The target is the large ribosomal subunit protein eL30 from Euryarchaeota.

Target sequence: MDVNREIKRTVDTGKVILGTNKSINSLKTGNAKMIIYTQNCPKSIKEDILYYSKISSIPILEFGGTSLELGTVCGKPFLVSVMAVMSPGESNILSGGKVYGN

Starting nanobody, numbered sequentially along its chain: EVQLQESGGGLVQAGGSLRLSCAASGRTSGLSSYGWFRQAPGKEREFVAEIKIKSGKTYYADSVKGRFTISRDNAKNTVYLQMNSLKPEDTAVYYCAAPGSAEGSPIYWGQGTQVTVSS

All structures and binding outcomes here come from computation, not measurement.

## Design 1

The binder's Ser33, in CDR1, grazes the target's Leu68, while Ser101, in CDR3, has no lasting partner. Does the S33V and S101P variant hold the target more tightly? Seemingly not; its predicted grip loosens greatly. No reliable placement emerges, so contacts cannot tell us why.

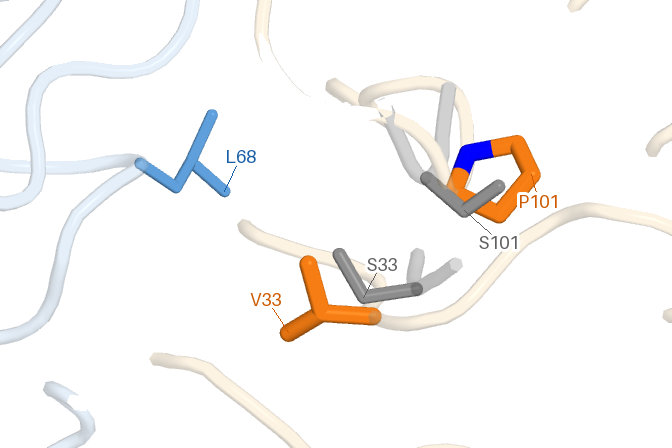
S33V and S101P near the target's Leu68, with old side chains gray, new ones orange and target residues blue. Dashes in these pictures mark polar contacts in a single prediction; the description keeps to bonds found in a majority of the models.

## Design 2

Back at the start, S33V now joins A102R and P106T in CDR3. Ala102 has no settled contact, and Pro106 brushes the target's Pro77. Is this bad news for binding? Yes, predicted binding suffers badly, and the pose is uncertain. Both designs so far contain Val33, which makes it a suspect, though an unproven one.

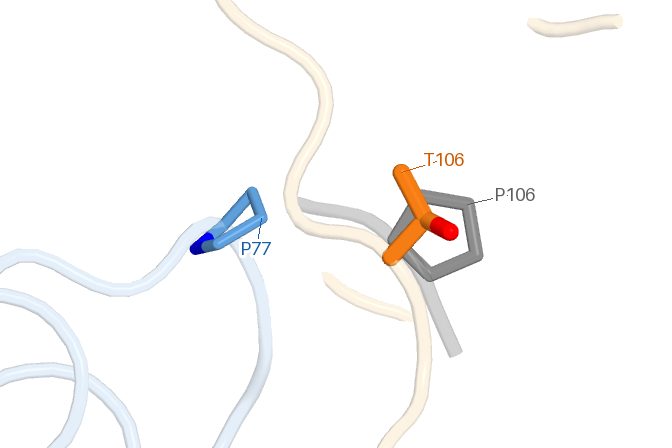
P106T beside the target's Pro77.

## Design 3

The binder's Tyr59, in CDR2, rests against the target's Thr66. Its Gly35 skims the target's Leu68, and its Ser105 the Pro77–Leu79 loop. Do G35A, Y59L and S105E gain or lose affinity? They lose a great deal of predicted affinity. With no dependable pose, the lost aromatic ring, added bulk and new charge are all possible causes.

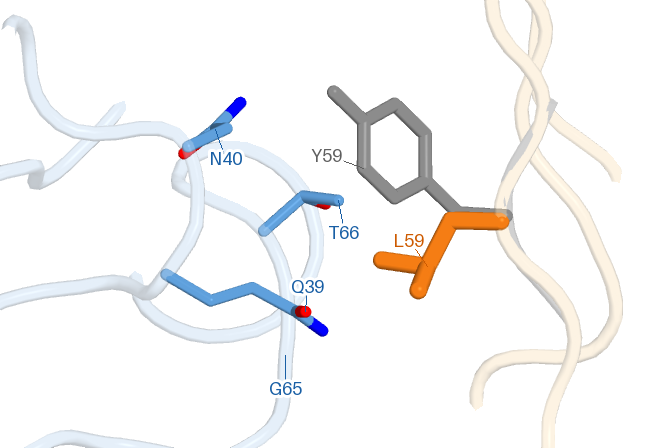
Y59L overlaid on the earlier pose, near the target's Asn40 and Thr66.

## Design 4

Lys52, in CDR2, just reaches the target's Asn40, and Ala102 is unengaged. Do K52R and A102R make the association less stable? No, modelled stability is about the same, so we keep the starting design. Arg52 still only brushes the target's Asn40, and Arg102 grazes its Leu79. Such glancing contacts probably add little.

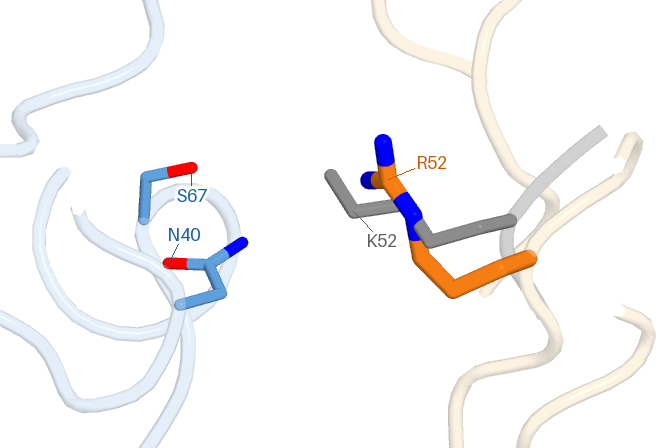
K52R with the target's Asn40 and Ser67.

## Design 5

K52R, beside the target's Asn40, now comes with L31I, at a CDR1 residue lacking regular target contact. Is the pair predicted to strengthen or weaken binding? To weaken it, leaving the placement in doubt. Since Arg52 was just tolerated, isoleucine's branching near the backbone may be disturbing CDR1.

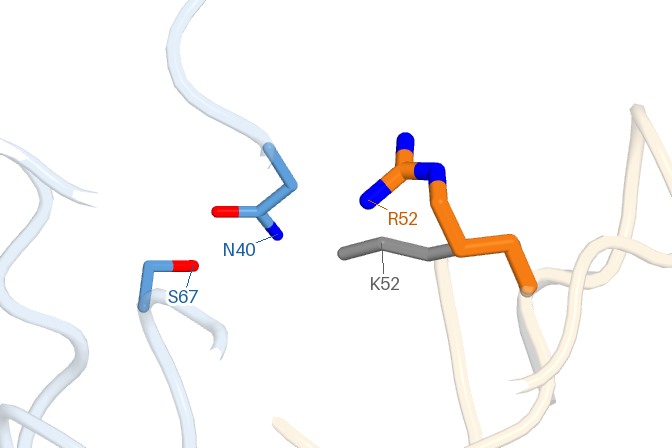
K52R near the target's Asn40 and Ser67.

## Design 6

The binder's Ser32 lightly touches the target's Leu79, Ala102 has no partner, and Pro106 skims the target's Pro77. Could S32G, A102R and P106T cost some grip? No, the predicted grip tightens, making this the best design so far.

Gly32 loses contact, Arg102 grazes the target's Leu79, and Thr106 brushes its Pro77 and Phe78. More tellingly, the binder's unchanged Gly104 and Ser105 gain backbone hydrogen bonds to that leucine, suggesting CDR3 settles closer. Design 2 shares both CDR3 mutations, so the CDR1 residues evidently matter too.

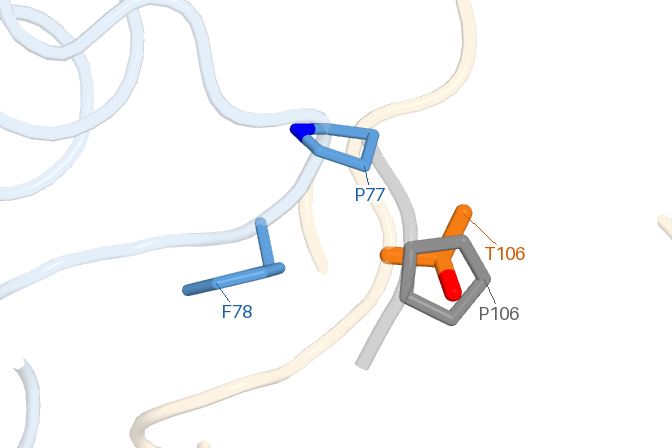
P106T beside the target's Pro77 and Phe78.

## Design 7

We now build on design 6. Its Glu103 lies against the target's Gly19, Thr20 and Ser81, hydrogen-bonding to Thr20's side chain and backbone, while its Thr106 skims Pro77 and Phe78. Do E103N and T106Y give a tighter hold? Seemingly not; the modelled hold is far looser and the pose unresolved. Shorter, uncharged asparagine may miss those bonds, or tyrosine may crowd the loop.

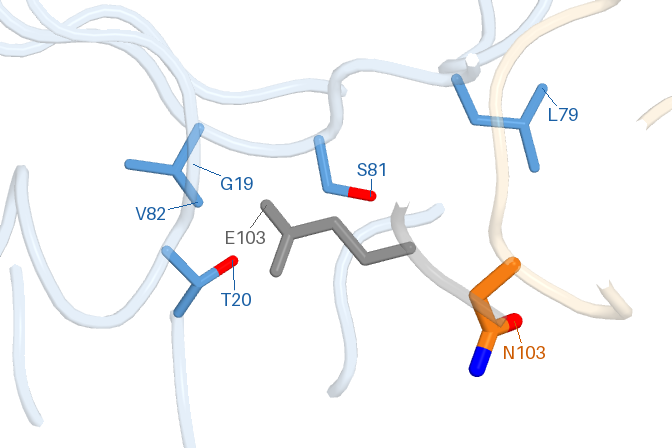
E103N overlaid on the earlier pose, near the target's Gly19, Thr20 and Ser81.

## Design 8

The binder's Tyr59 leans on the target's Thr66, and Gly100, in CDR3, grazes the target's Leu79. Are Y59H and G100L bad news? Yes, computed binding falls steeply, with no trustworthy placement. Histidine offers a smaller ring, and leucine may restrict a bend that glycine allows.

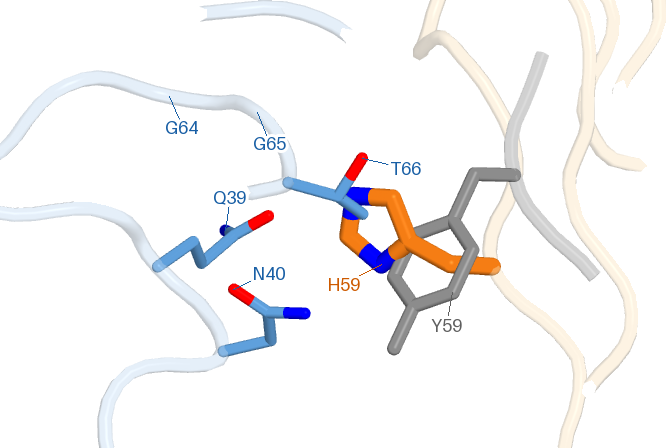
Y59H near the target's Gln39, Asn40 and Thr66.

## Design 9

Next come S33N, Y59F and R102G, at binder residues meeting the target's Leu68, Thr66 and Leu79 respectively, only Tyr59 firmly. Is affinity gained or lost? Predicted affinity drops sharply, and the pose is unclear. Phenylalanine keeps the ring, so the missing hydroxyl might matter, but either companion mutation could be responsible.

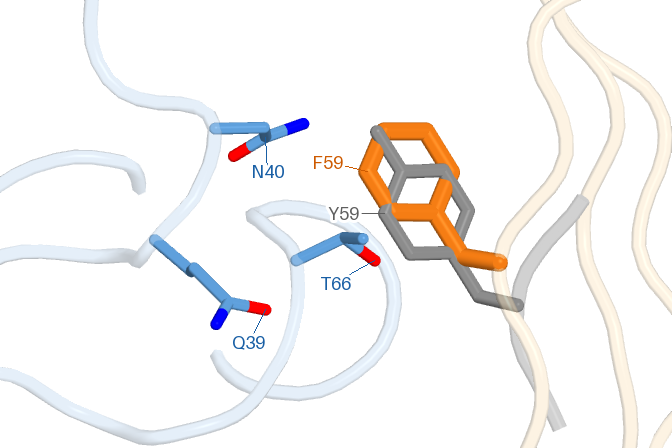
Y59F near the target's Gln39, Asn40 and Thr66.

## Design 10

Ile107, in CDR3, nestles among the target's Leu68, Pro77, Phe78 and Leu79, with a backbone hydrogen bond to Pro77. Does I107M, together with Y59N beside the target's Thr66, destabilize the association? Yes, the modelled association is far less stable and has no convincing geometry. Flexible methionine may suit this hydrophobic patch less well than branched isoleucine, though the tyrosine is also gone.

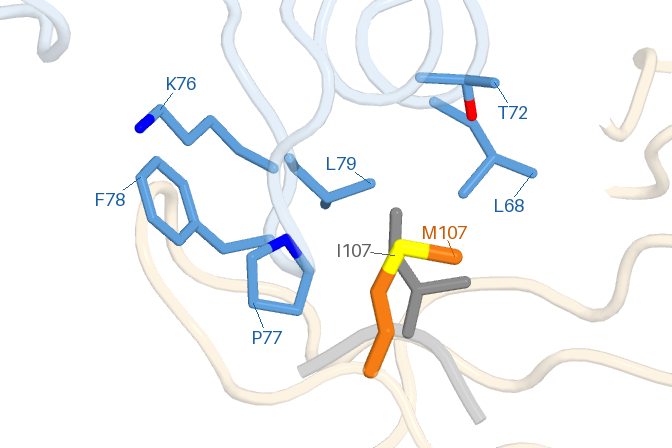
I107M among the target's Leu68, Pro77, Phe78 and Leu79.

## Design 11

The binder's Gly104 bonds backbone to backbone with the target's Leu79, and Tyr59 covers the target's Thr66. Do Y59S and G104S strengthen or weaken binding? They are predicted to weaken it greatly, and no clear pose results. Serine cannot cover what tyrosine does, and a side chain at 104 may hinder the close backbone approach.

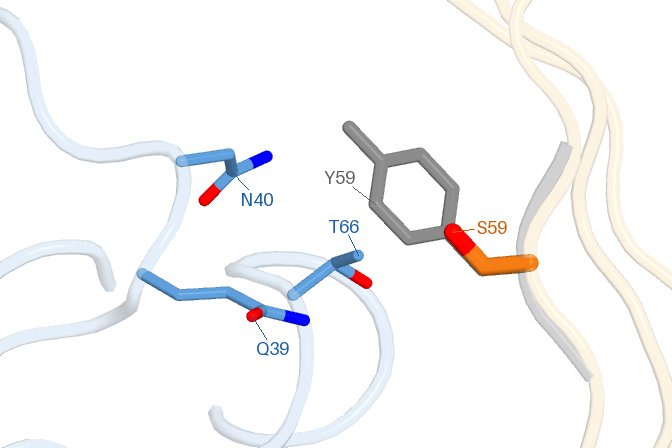
Y59S overlaid on the earlier pose, near the target's Asn40 and Thr66.

## Design 12

Y59S, at the target's Thr66, now accompanies G100I, where the binder's glycine skims the target's Leu79. Could this cost some grip? Yes, the predicted grip loosens severely, again without a credible placement. Both bulky replacements for Gly100 come with the loss of Tyr59, so we cannot separate their effects.

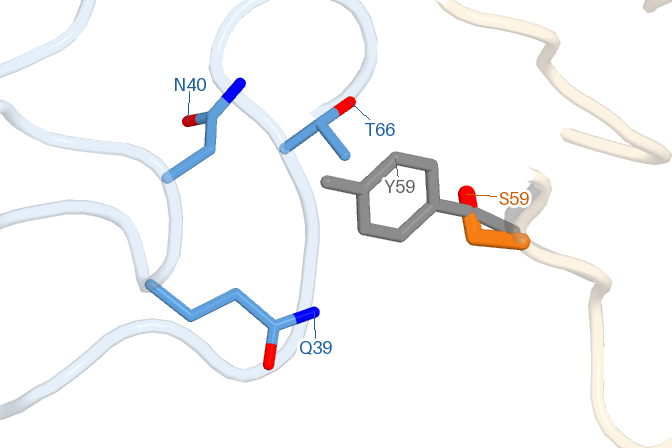
Y59S superimposed on the earlier pose, beside the target's Gln39, Asn40 and Thr66.

## Design 13

In CDR3, Pro99 sits against the target's Leu68 and Leu79, while Arg102 and Thr106 brush its Pro77–Leu79 loop. Do P99I, R102K and T106Y tighten the hold? Seemingly not; the computed hold is much weaker and the pose doubtful. Larger side chains at 99 and 106 may overfill the space.

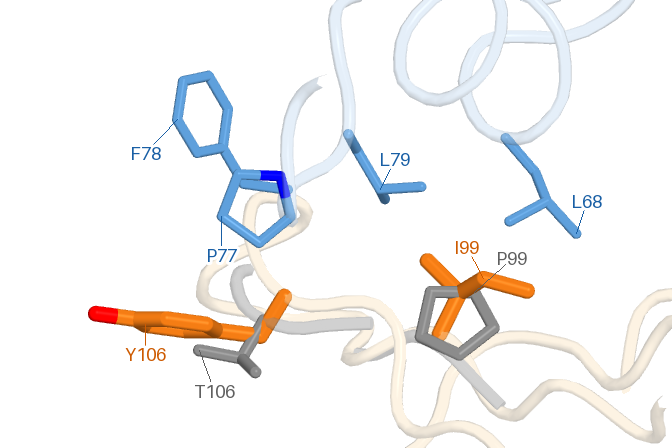
P99I and T106Y overlaid on the earlier pose, by the target's Leu68 and Pro77–Leu79.

## Design 14

The binder's Lys52 skims the target's Asn40, and Pro99 meets the target's Leu68 and Leu79. Are K52R and P99A bad news? No, good news: predicted binding rises greatly, and both join the best design so far.

Arg52 still grazes the target's Asn40. Ala99 gives up the target's Leu68 but keeps Leu79, which the binder's Ser105 now presses against too. Small, less constrained alanine may let CDR3 fit better. K52R accompanied no gain earlier, which points toward P99A without isolating it.

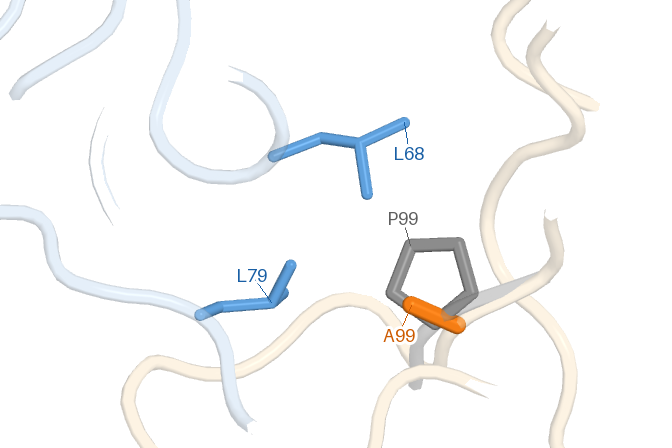
P99A beside the target's Leu68 and Leu79.

## Design 15

In design 14, Ser33 brushes the target's Leu68 and Ser101 its Leu79. Do S33V and S101P gain or lose affinity here? They gain predicted affinity, and we carry both forward.

Val33 lightly touches both target leucines, and Pro101 still grazes Leu79. Valine may suit this greasy surface while proline steadies CDR3. The same pair fares very poorly in design 1, so its value depends on the surrounding residues.

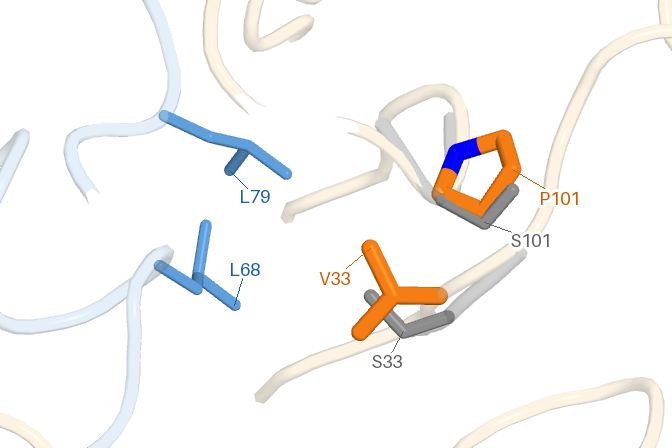
S33V and S101P near the target's Leu68 and Leu79.

## Design 16

Glu50, in CDR2, hydrogen-bonds to the target's Thr66 and lies against Thr66 and Leu68. The binder's Tyr59 shares that threonine, and its Thr106 skims the target's Pro77 and Phe78. Do E50N, Y59S and T106I make the association less stable? Yes, far less stable in the prediction.

Asn50 keeps the hydrogen bond but loses the packing, Ser59 loses contact, and Ile106 touches much as before. A hydrogen bond alone apparently cannot replace close coverage of the target's Thr66 and Leu68.

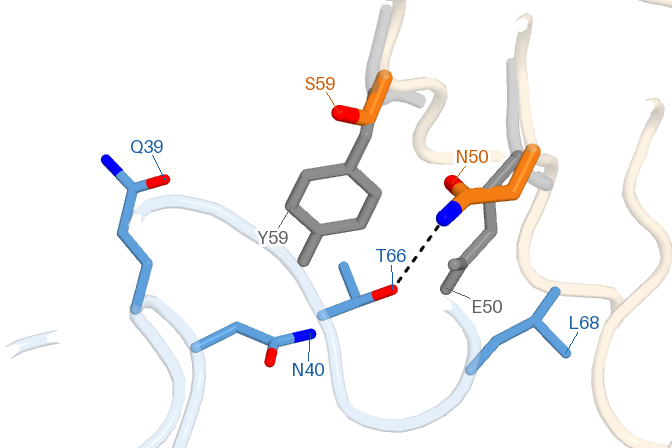
E50N and Y59S near the target's Thr66 and Leu68.

## Design 17

The binder's Val33 grazes the target's Leu68 and Leu79, Arg102 its Leu79, and Thr106 its Pro77 and Phe78. Do V33S, R102G and T106P strengthen or weaken binding? They are predicted to weaken it. Ser33 no longer reaches the target's Leu79, but the other light contacts persist, so contacts explain little here.

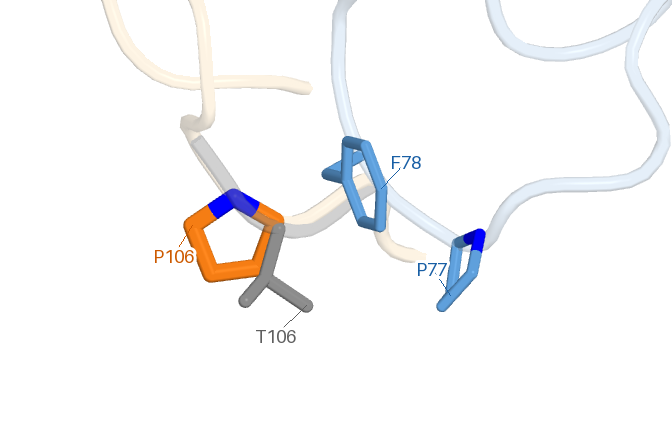
T106P beside the target's Pro77 and Phe78.

## Design 18

The binder's Glu103 hydrogen-bonds to the target's Thr20, while Ser105 hugs the target's Leu79 and bonds to its backbone. Could E103N and S105Y cost some grip? Yes, much of the predicted grip goes, along with any definite pose. Asparagine may fall short of Thr20, and tyrosine may be too large for so close an approach.

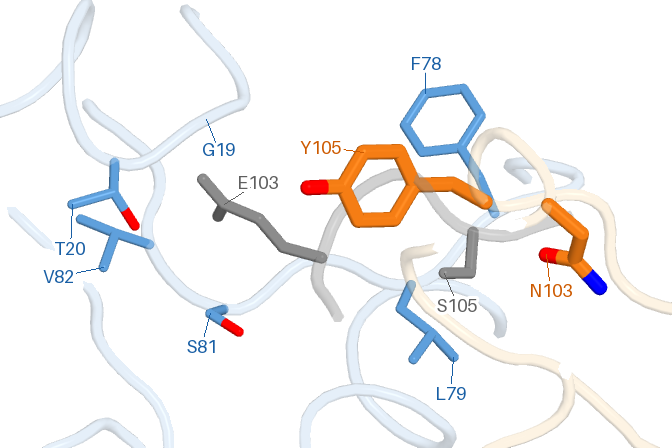
S105Y and E103N overlaid on the earlier pose, near the target's Thr20, Phe78 and Leu79.

## Design 19

The binder's Arg102 brushes the target's Leu79, and Glu103 sits against its Gly19, Thr20 and Ser81. Do R102K and E103R give a tighter hold? Seemingly not; the modelled hold is far weaker.

Lys102 still grazes the target's Leu79. Arg103 keeps a hydrogen bond to the target's Thr20 and reaches Ile45, but loses Gly19 and the bond to Thr20's backbone. Glutamate can accept a hydrogen bond from a backbone NH, whereas arginine's side chain cannot, which may explain the loss.

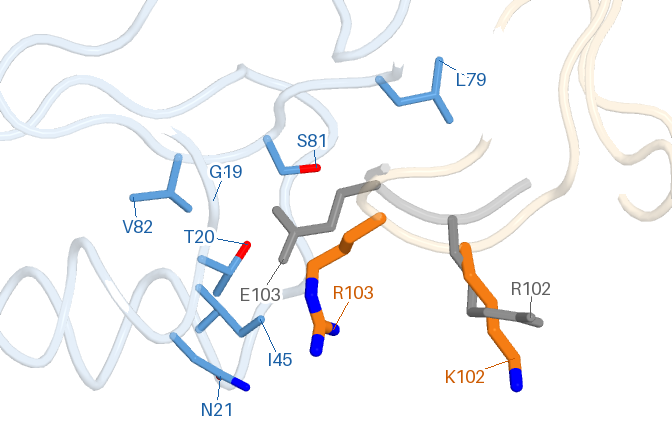
E103R and R102K near the target's Gly19, Thr20, Ile45 and Leu79.

## What the target wants

The overall best is design 15, carrying S32G, S33V, K52R, P99A, S101P, A102R and P106T. Its predicted binding far exceeds the starting design's, and its modelled interface is confident.

Final sequence: EVQLQESGGGLVQAGGSLRLSCAASGRTSGLGVYGWFRQAPGKEREFVAEIRIKSGKTYYADSVKGRFTISRDNAKNTVYLQMNSLKPEDTAVYYCAAAGPREGSTIYWGQGTQVTVSS

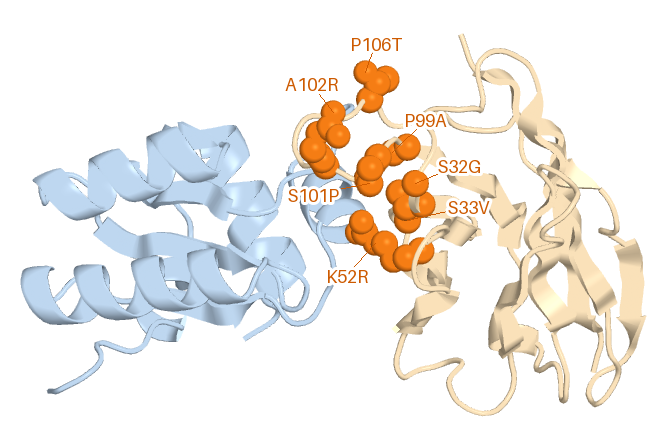
The final complex, with the target pale blue, the binder pale orange and side chains differing from the start as orange spheres.

The predictions favor a CDR3 that lies close along the target's Pro77–Leu79 loop. That means small residues at 99, 104 and 105, backbone hydrogen bonds from Gly104, Ser105 and Ile107, and a branched hydrophobic side chain at 107. They also favor Glu103 as a hydrogen-bond acceptor at the target's Thr20.

Around the target's Thr66, they favor the reach of Glu50 and the ring of Tyr59, with Arg52 hydrogen-bonding to the target's Ser67 in the final model. The framework's aromatic Phe37, Phe47 and Trp109 cover the target helix bearing Leu68, Glu69 and Thr72.

The predictions disfavor replacing Tyr59, shortening Glu103 or reversing its charge, and crowding CDR3 at 99, 100 or 104–106. Every design combines mutations, however, so these preferences are inferences, and a mutation that is costly in one setting may help in another.